Mutations in a minibinder against cytochrome c

The target was cytochrome c from a Saprospiraceae bacterium.

Target sequence: MNYKFFLSFLSFIIVLMACNSSPYRQGEALYVTNCANCHMEDGSGLGRNIPVLAQSDYLVTHRNQLACIVKYGLKDTILVNGTTYHQAMPGNAKLSDVEITNILNYVFQAWENNLPVIHLKEVTMSLETCNDNFVKYFADFIEKR

Starting binder sequence: NLSPEEQKYFDRMKKLMEKLIDILEKKGASKNSQMLVLQKMAIFLRKVLKDPELKEEFDEFEKAVDALEAAEQ

In silico complex, binder last:
């Protein structure tokens, strides 16, 4: 085997290894750092205090509210997979729109959730409205119907 | 605090959102879809309050929602 061919092959392998830093893996790292202490690395949550993210119906029914929940937290009582959760979730105010997008897309694909990708423009739009009084008024109205 | 004119646009948009929620529910739209519409309307309202040149666009939007409501009657 000619060493020039080996070096070319090795160079190709190194390039493949350098491309492992995907948005999904960035989302996983951010999830582990910011979310897993409570929701667990497997998304299983904790009893009746911290809801599951793995196979969560809430991720589907409240998709357009999730960015606000990650950024600013959640104080309301919610229903997840038929279980009521009352404990407040703290916010992560330092996370950027891009970081929140990557976290959500990790969670959407993790644990066989297999949910559609959320795009940065959707996340940015949601985050612009988190504290909007018009949105707060009608979000409650929509939820309770 | 909203000025009296700003409050009028806020109240008009509230009525439009109520109409749209009713229409969307009759069409079988999910709560997610209703939330998306809500977020878009909130952003549009904010732009109208900030830029008076968008008042004509608001008027046209209001007419379109009223026409859609009439068609759904």
């Amino acid at each position: 085997m000619n060493y020039k061919f080996f070096l070319s092959f090795l160079s190709f392998i190194i390039v493949l290894m350098a491309c492992n830093s995907s948005p999904y893996r960035q989302g996983e790292a951010l999830y582990v750092t910011n979310c897993a202490n409570c929701h667990m690395e497997d998304g299983s949550g904790l009893g009746r205090n911290i809801p599951v993210l793995a196979q969560s119906d809430y991720l589907v029914t409240h998709r357009n509210q999730l960015a606000c929940i990650v950024k600013y937290g959640l104080k309301d009582t919610i229903l997840v997979n038929g279980t009521t959760y009352h404990q407040a979730m703290p916010g992560n105010a330092k996370l950027s729109d891009v970081e929140i997008t990557n976290i959500l897309n990790y969670v959407f694909q993790a644990w066989e959730n297999n949910l559609p990708v959320i795009h940065l423009k959707e996340v940015t739009m949601s985050l612009e409205t988190c504290n909007d009084n018009f949105v707060k008024y009608f979000a409650d109205f929509i939820e309770k119907r | 605090n909203l000025s009296p004119e700003e409050q009028k646009y806020f109240d008009r948009m509230k009525k439009l959102m109520e109409k749209l929620i009713d229409i969307l529910e009759k069409k079988g739209a999910s709560k997610n879809s209703q939330m998306l519409v809500l977020q878009k309307m909130a952003i549009f309202l904010r732009k109208v309050l900030k830029d008076p040149e968008l008042k004509e666009e608001f008027d046209e939007f209001e007419k379109a929602v009223d026409a859609l409501e009439a068609a759904e009657q």

All structures and effects described here were predicted by computation and have not been verified by measurement.

1. Binding was examined for the I21L+E25Q+L38M variant, and the prediction was a large loss relative to the parent sequence (the best design at each stage, here the starting one). Binder Ile21 and Leu38 had shared a hydrophobic patch around target Phe138 and Ile142, while binder Glu25 had formed a salt bridge with target Arg145. The variant could not be placed reliably, so the reshaped side chains and the lost charge were only possible causes.

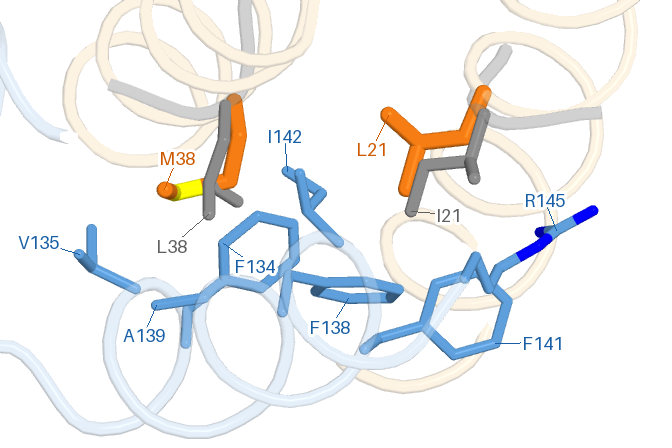
L38M and I21L (old side chains gray, new ones orange) are shown with target residues in blue, including Phe134, Phe138, Ile142 and Arg145. Throughout, dashed lines are the polar contacts of just the one model drawn; the text goes by what most predictions agree on, which may be fewer bonds.

2. The predicted effect of Q34L+L36F was weaker binding. Binder position 34 still lay against target Ile142 and position 36 against target Met125, which binder Gln39 now also touched. Neither the more hydrophobic leucine nor the larger phenylalanine found a new partner, but the contacts did not explain the loss.

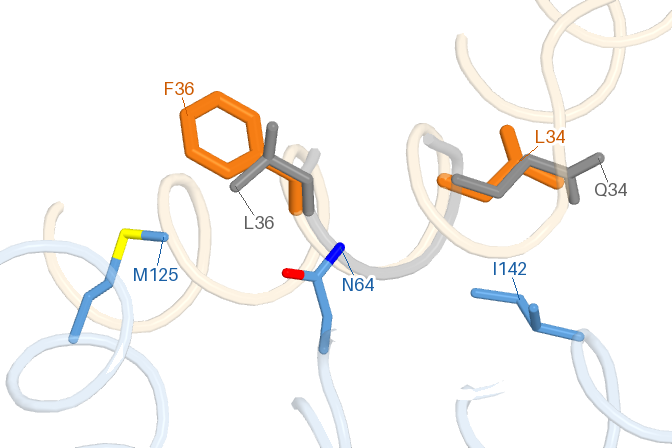
L36F and Q34L are shown with target Asn64, Met125 and Ile142.

3. The binder bearing S33E+I43L was predicted to engage the target more tightly than the parent sequence, and both mutations were carried forward. In the binder's second helix, position 33 had no stable target contact before or after, and Leu43 rested on target Met125 and Thr129 as isoleucine had. Leucine may have helped because it favors a helix more than isoleucine does, although the contacts offered no explanation and neither mutation was tested alone.

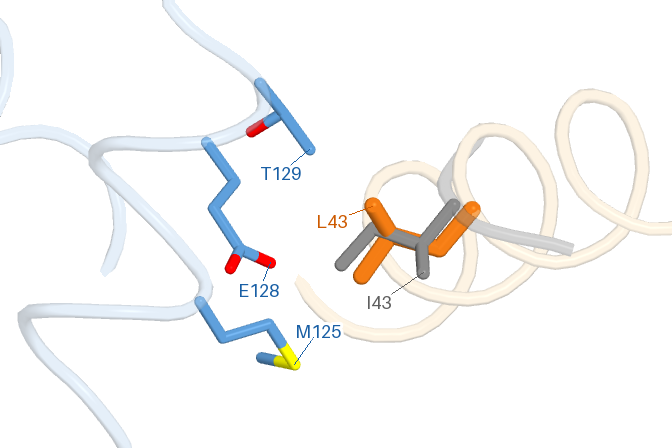
I43L is shown with target Met125, Glu128 and Thr129.

4. For D22Q+Q34W+L38H, the computed result was a large loss of binding. The mutations removed the charge that paired binder Asp22 with target Arg145, added a bulky ring beside target Ile142, and put a polar histidine where leucine had met target Phe134, Val135, Phe138, Ala139 and Ile142. Any of these could have been costly, and no dependable complex emerged to distinguish them.

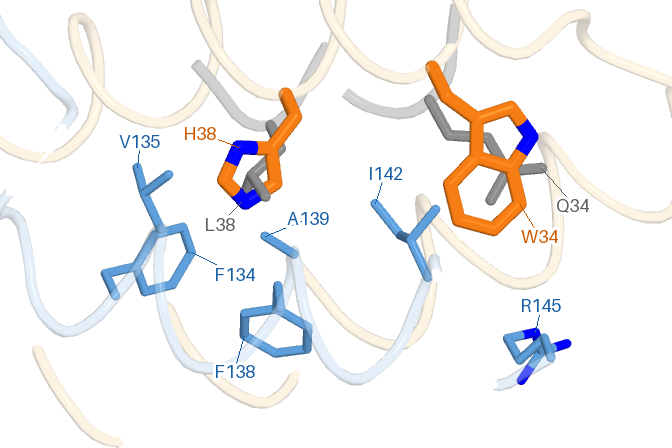
L38H and Q34W, overlaid on the parent pose, are shown with target Phe134, Phe138, Ile142 and Arg145.

5. The expected effect of L36S+L38A was much weaker binding. Binder position 36 only grazed the target with either side chain, but Ala38 kept just Ile142 of the target patch that leucine had covered. In the binder's first helix, Met13, Lys14 and Met17 all lost contact with target Phe134. New contacts, from binder Leu2, Phe10 and Met13 to target Phe134, Tyr137 and Phe138 respectively, apparently did not compensate.

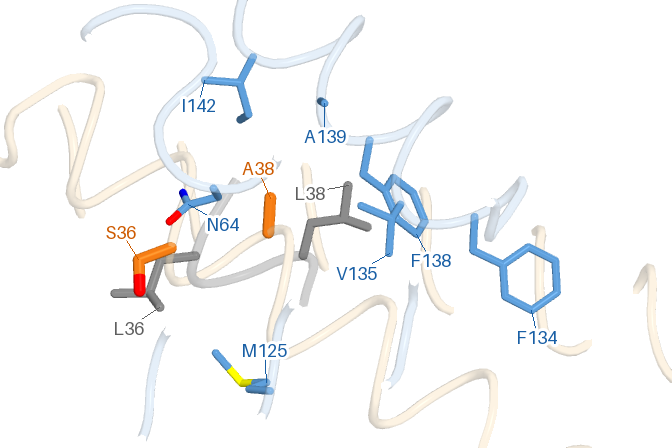
L38A and L36S are shown with target Asn64, Met125, Phe134, Phe138 and Ile142.

6. With K14R+Q34M, the binder was modelled as holding the target far less tightly than the parent sequence did. Binder Arg14 kept lysine's charge and its contact with target Phe138 but lost target Phe134. Binder Met34 stayed against target Ile142, while binder Gln39 left target Ser126. These modest changes did not fully account for so large a loss.

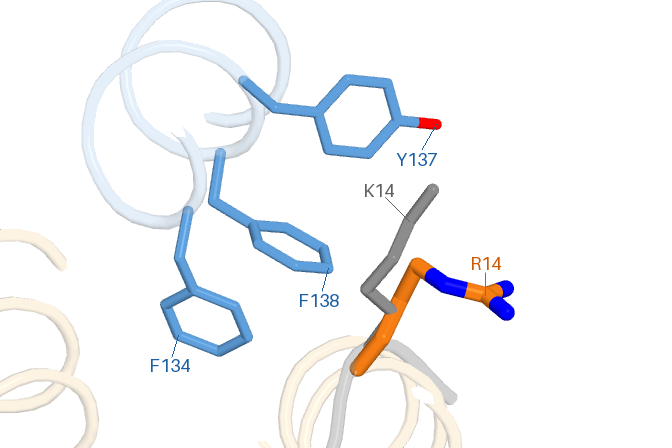
K14R is shown with target Phe134, Tyr137 and Phe138.

7. Evaluation of F10R+M17Y+E18Y gave a large predicted loss of binding. Binder Phe10, Met17 and Glu18 had formed a face of the first helix that covered target Phe134 and Phe138. A new charge and two bulky rings may have fitted poorly against these aromatic side chains, though the variant's position was too uncertain to tell.

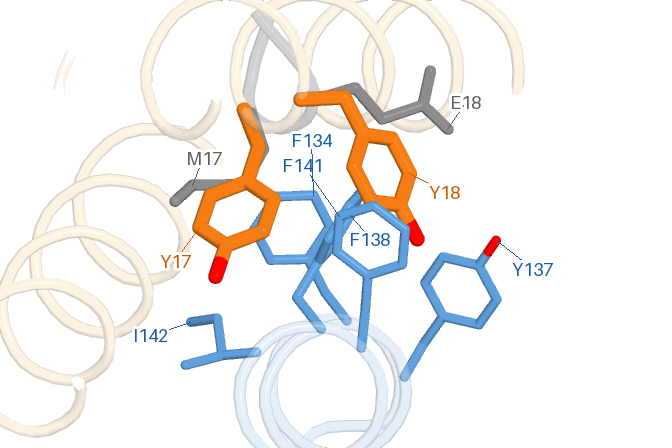
E18Y and M17Y, overlaid on the parent pose, are shown with target Phe134, Tyr137, Phe138 and Phe141.

8. E25N+L38V was predicted to weaken binding. Neutral Asn25 in the binder lost the salt bridge to target Arg145. The shorter binder Val38 retained target Phe138, Ala139 and Ile142 but no longer reached Phe134 or Val135. As in variant 5, binder Met13, Lys14 and Met17 came away from target Phe134, suggesting that shortening residue 38 in this parent sequence disturbed the neighboring helix's packing.

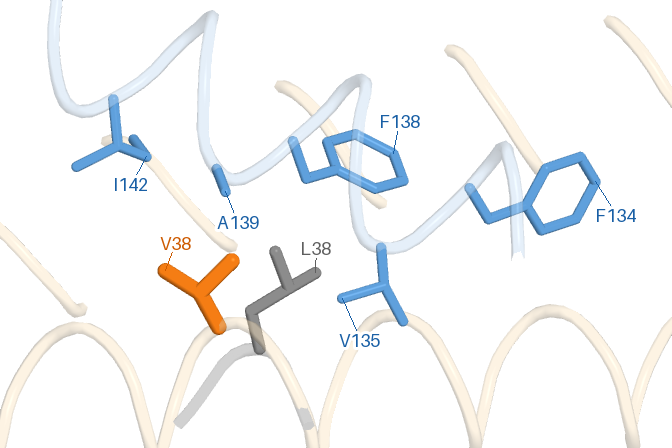
L38V is shown with target Phe134, Val135, Phe138, Ala139 and Ile142.

9. The binder carrying K31L+L38V was expected to bind far less tightly than the parent sequence. Binder Lys31 had lain along target Ile142 and hydrogen-bonded to the backbone of target Glu143, which a leucine side chain cannot do. This may have compounded the reduced packing seen with valine in variant 8, but no reliable bound arrangement was obtained.

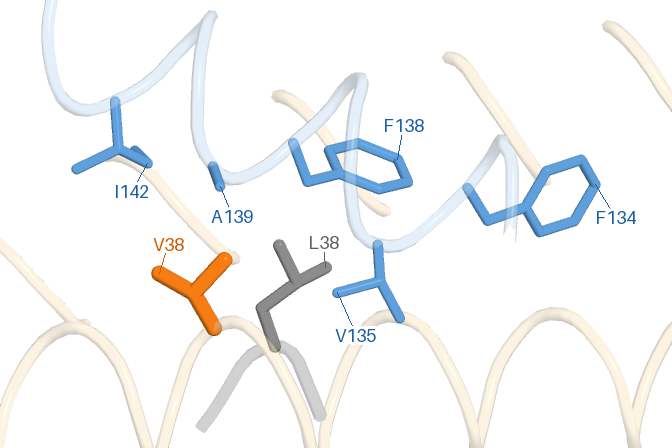
L38V is shown among target Phe134, Val135, Phe138, Ala139 and Ile142.

10. For I21K+Q39N+L43F, predicted binding fell far below that of the parent sequence, and the placement was unresolved. Binder Ile21 had nestled against target Phe138, Phe141 and Ile142, probably a poor setting for a charge. Shortening binder Gln39 may also have broken its hydrogen bond to the backbone of target Asn64, and binder Phe43 may have crowded target Met125 and Thr129.

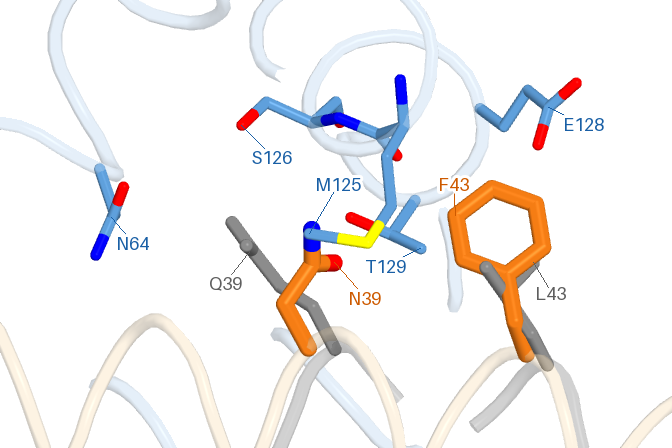
L43F and Q39N, overlaid on the parent pose, are shown with target Asn64, Met125, Ser126 and Thr129.

11. The computed consequence of K14E+L43I was much weaker binding. The first mutation shortened the binder side chain lying across target Phe134 and Phe138 and reversed its charge, while the second undid part of variant 3. Aromatic faces generally suit lysine better than a carboxylate, but without a trustworthy complex this remained conjecture.

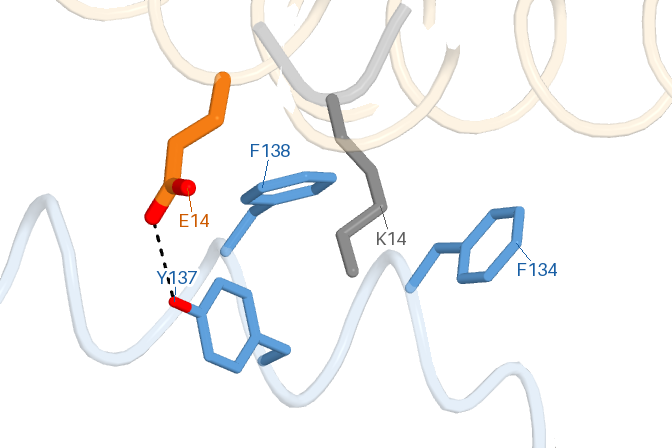
K14E is shown with target Phe134, Tyr137 and Phe138.

12. The binder bearing M17G+L36S was predicted to engage the target more tightly, and it became the parent sequence. Binder Gly17 gave up methionine's packing on target Phe134 and only brushed Phe138, while binder Ser36 remained marginal beside target Asn64 and Met125. Binder Glu18 gained a hydrogen bond to target Tyr137 and contact with Phe141, and binder Phe10 reached target Asn133. Binder Lys14, Ile21 and Lys31 lost contacts with target Phe134, Phe138 and Glu143, respectively. Removing bulk may have let the first helix settle differently against the aromatic patch.

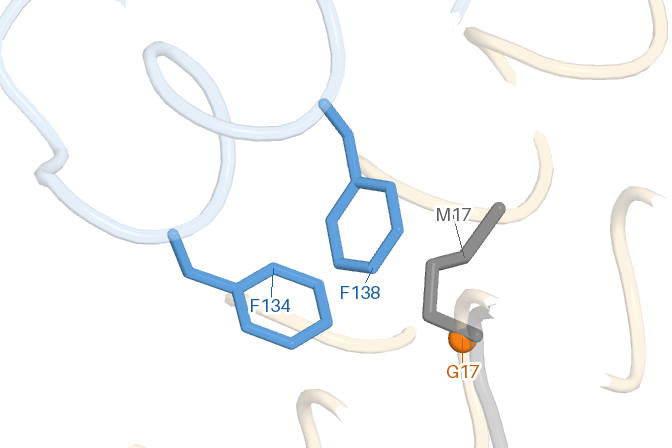
M17G is shown with target Phe134 and Phe138.

13. Binding was examined for E18Y+L38E, and the computed result was a large loss, with no credible placement. Binder Glu18 had hydrogen-bonded to target Tyr137 and lain against Phe138 and Phe141, where tyrosine may have been too bulky. Replacing binder Leu38 with glutamate would probably have buried a charge among target Phe134, Phe138 and Ile142.

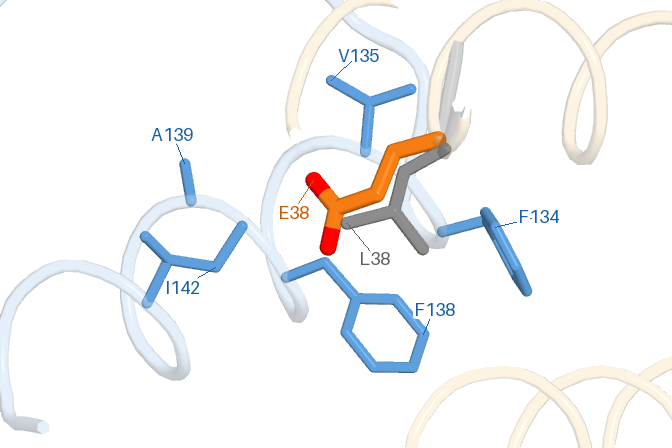
L38E, overlaid on the parent pose, is shown with target Phe134, Phe138 and Ile142.

14. The predicted effect of F10Y+L38A+K40A was stronger binding, and all three mutations were kept. Binder Tyr10 still stacked against target Phe134 and added a hydrogen bond to its backbone, which a phenylalanine side chain cannot make. Binder Ala38 touched only target Phe138, and binder Ala40 largely withdrew from target Met125. Binder Ile21 exchanged target Arg145 for Phe138, while binder Asn32 and Gln34 picked up target Arg63 and Ile142. The contrast with variant 5 suggested that tolerance of alanine at position 38 depended on the surrounding binder residues.

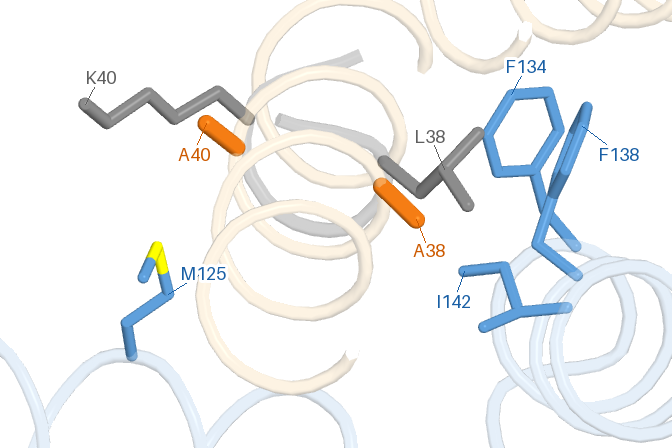
L38A and K40A are shown with target Met125, Phe134, Phe138 and Ile142.

15. With D22W+K31L+L43K, the binder was modelled as binding far less tightly than the parent sequence. Binder Trp22 lost the salt bridge to target Arg145, and binder Leu31 scarcely reached target Ile142. Binder Lys43 traded packing on target Met125 and Thr129 for a salt bridge with Glu128, while binder Gln39 lost target Met125 and its hydrogen bond to Ser126. The new salt bridge, and added hydrogen bonds from binder Asn32 to target Arg63 and Asn64, apparently did not offset these losses.

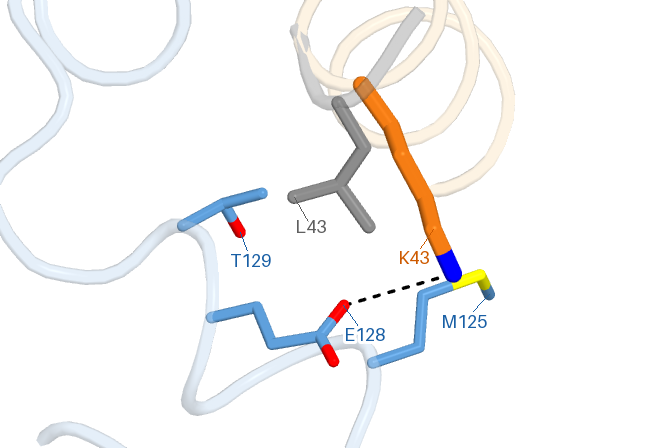
L43K is shown with target Met125, Glu128 and Thr129.

16. For N32L+A38M, the prediction was a loss of binding. Binder Leu32 stayed against target Arg63 but lacked asparagine's hydrogen bond to the backbone of target Val60. Binder Met38 reached target Phe134 as well as Phe138, and binder Ile21 and Met35 gained contacts, yet binder Leu43 and Leu45 parted from target Met125 and Phe134. Refilling position 38 seemed to redistribute packing without making up for the missing hydrogen bond.

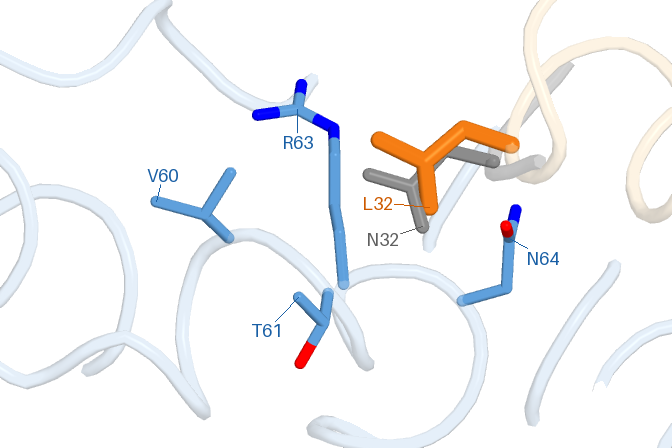
N32L is shown with target Val60, Thr61, Arg63 and Asn64.

17. A40P+A42G was expected to weaken binding greatly. Binder Pro40 lost alanine's slight contact with target Met125, and binder Gly42 only skimmed target Phe134, on which alanine had rested. The binder shifted, and its Lys14, Asn32 and Gln39 lost target Phe138, Arg63 and Val135, respectively. Proline and glycine both tend to destabilize helices, so together they may have distorted the second helix.

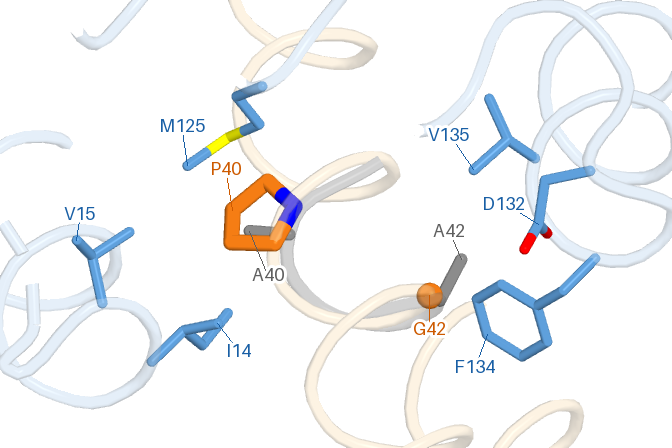
A42G and A40P, with the parent binder overlaid on the new pose, are shown with target Met125, Asp132, Phe134 and Val135.

The best design overall was variant 14, which carried F10Y+M17G+S33E+L36S+L38A+K40A+I43L. It was predicted to bind far better than the starting design, and its interface was modelled with confidence.

Final binder sequence: NLSPEEQKYYDRMKKLGEKLIDILEKKGASKNEQMSVAQAMALFLRKVLKDPELKEEFDEFEKAVDALEAAEQ

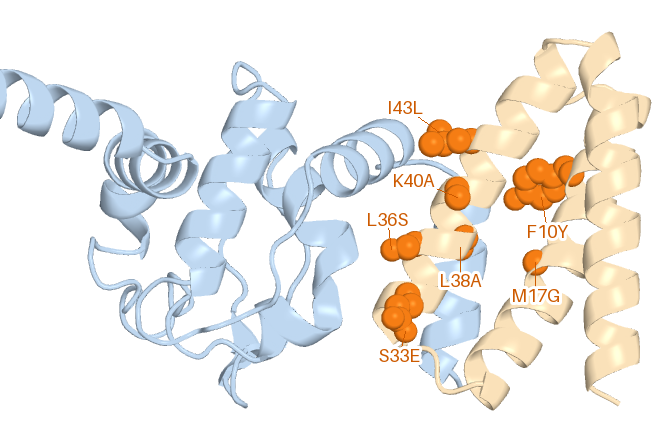
The whole final complex is shown with the target pale blue, the binder pale orange and side chains that differ from the start as orange spheres.

The predictions favored covering the target's hydrophobic patch with two binder helices. Binder Tyr10, Met13, Met41, Ala42 and Leu45 gave target Phe134 a largely nonpolar surround. The aliphatic parts of binder Lys14, Ile21 and Ala38 met target Phe138, and those of binder Lys31, Gln34 and Met35 met target Ile142. Leucine was preferred at binder position 43, against target Met125 and Thr129.

Around this packing, the favored design placed hydrogen-bonding side chains: binder Tyr10 to the backbone of target Phe134, Glu18 to target Tyr137, Asn32 to the backbone of target Val60, Ser36 to target Asn64, and Gln39 to target Asn64 and Ser126. Acidic binder Asp22 and Glu25 paired with target Arg145, and basic binder Arg46 with target Asp132.

Because mutations were always combined, single-position preferences remained inferences. The predictions disfavored variants that removed the acids at binder positions 22 or 25, replaced Lys14, put lysine at 21 or 43, made 38 polar, or introduced proline and glycine together into the second helix. Extra bulk was not favored for its own sake: position 38 was best as leucine alongside Met17, and alanine was favored there only in the company of Gly17, Tyr10 and Ala40.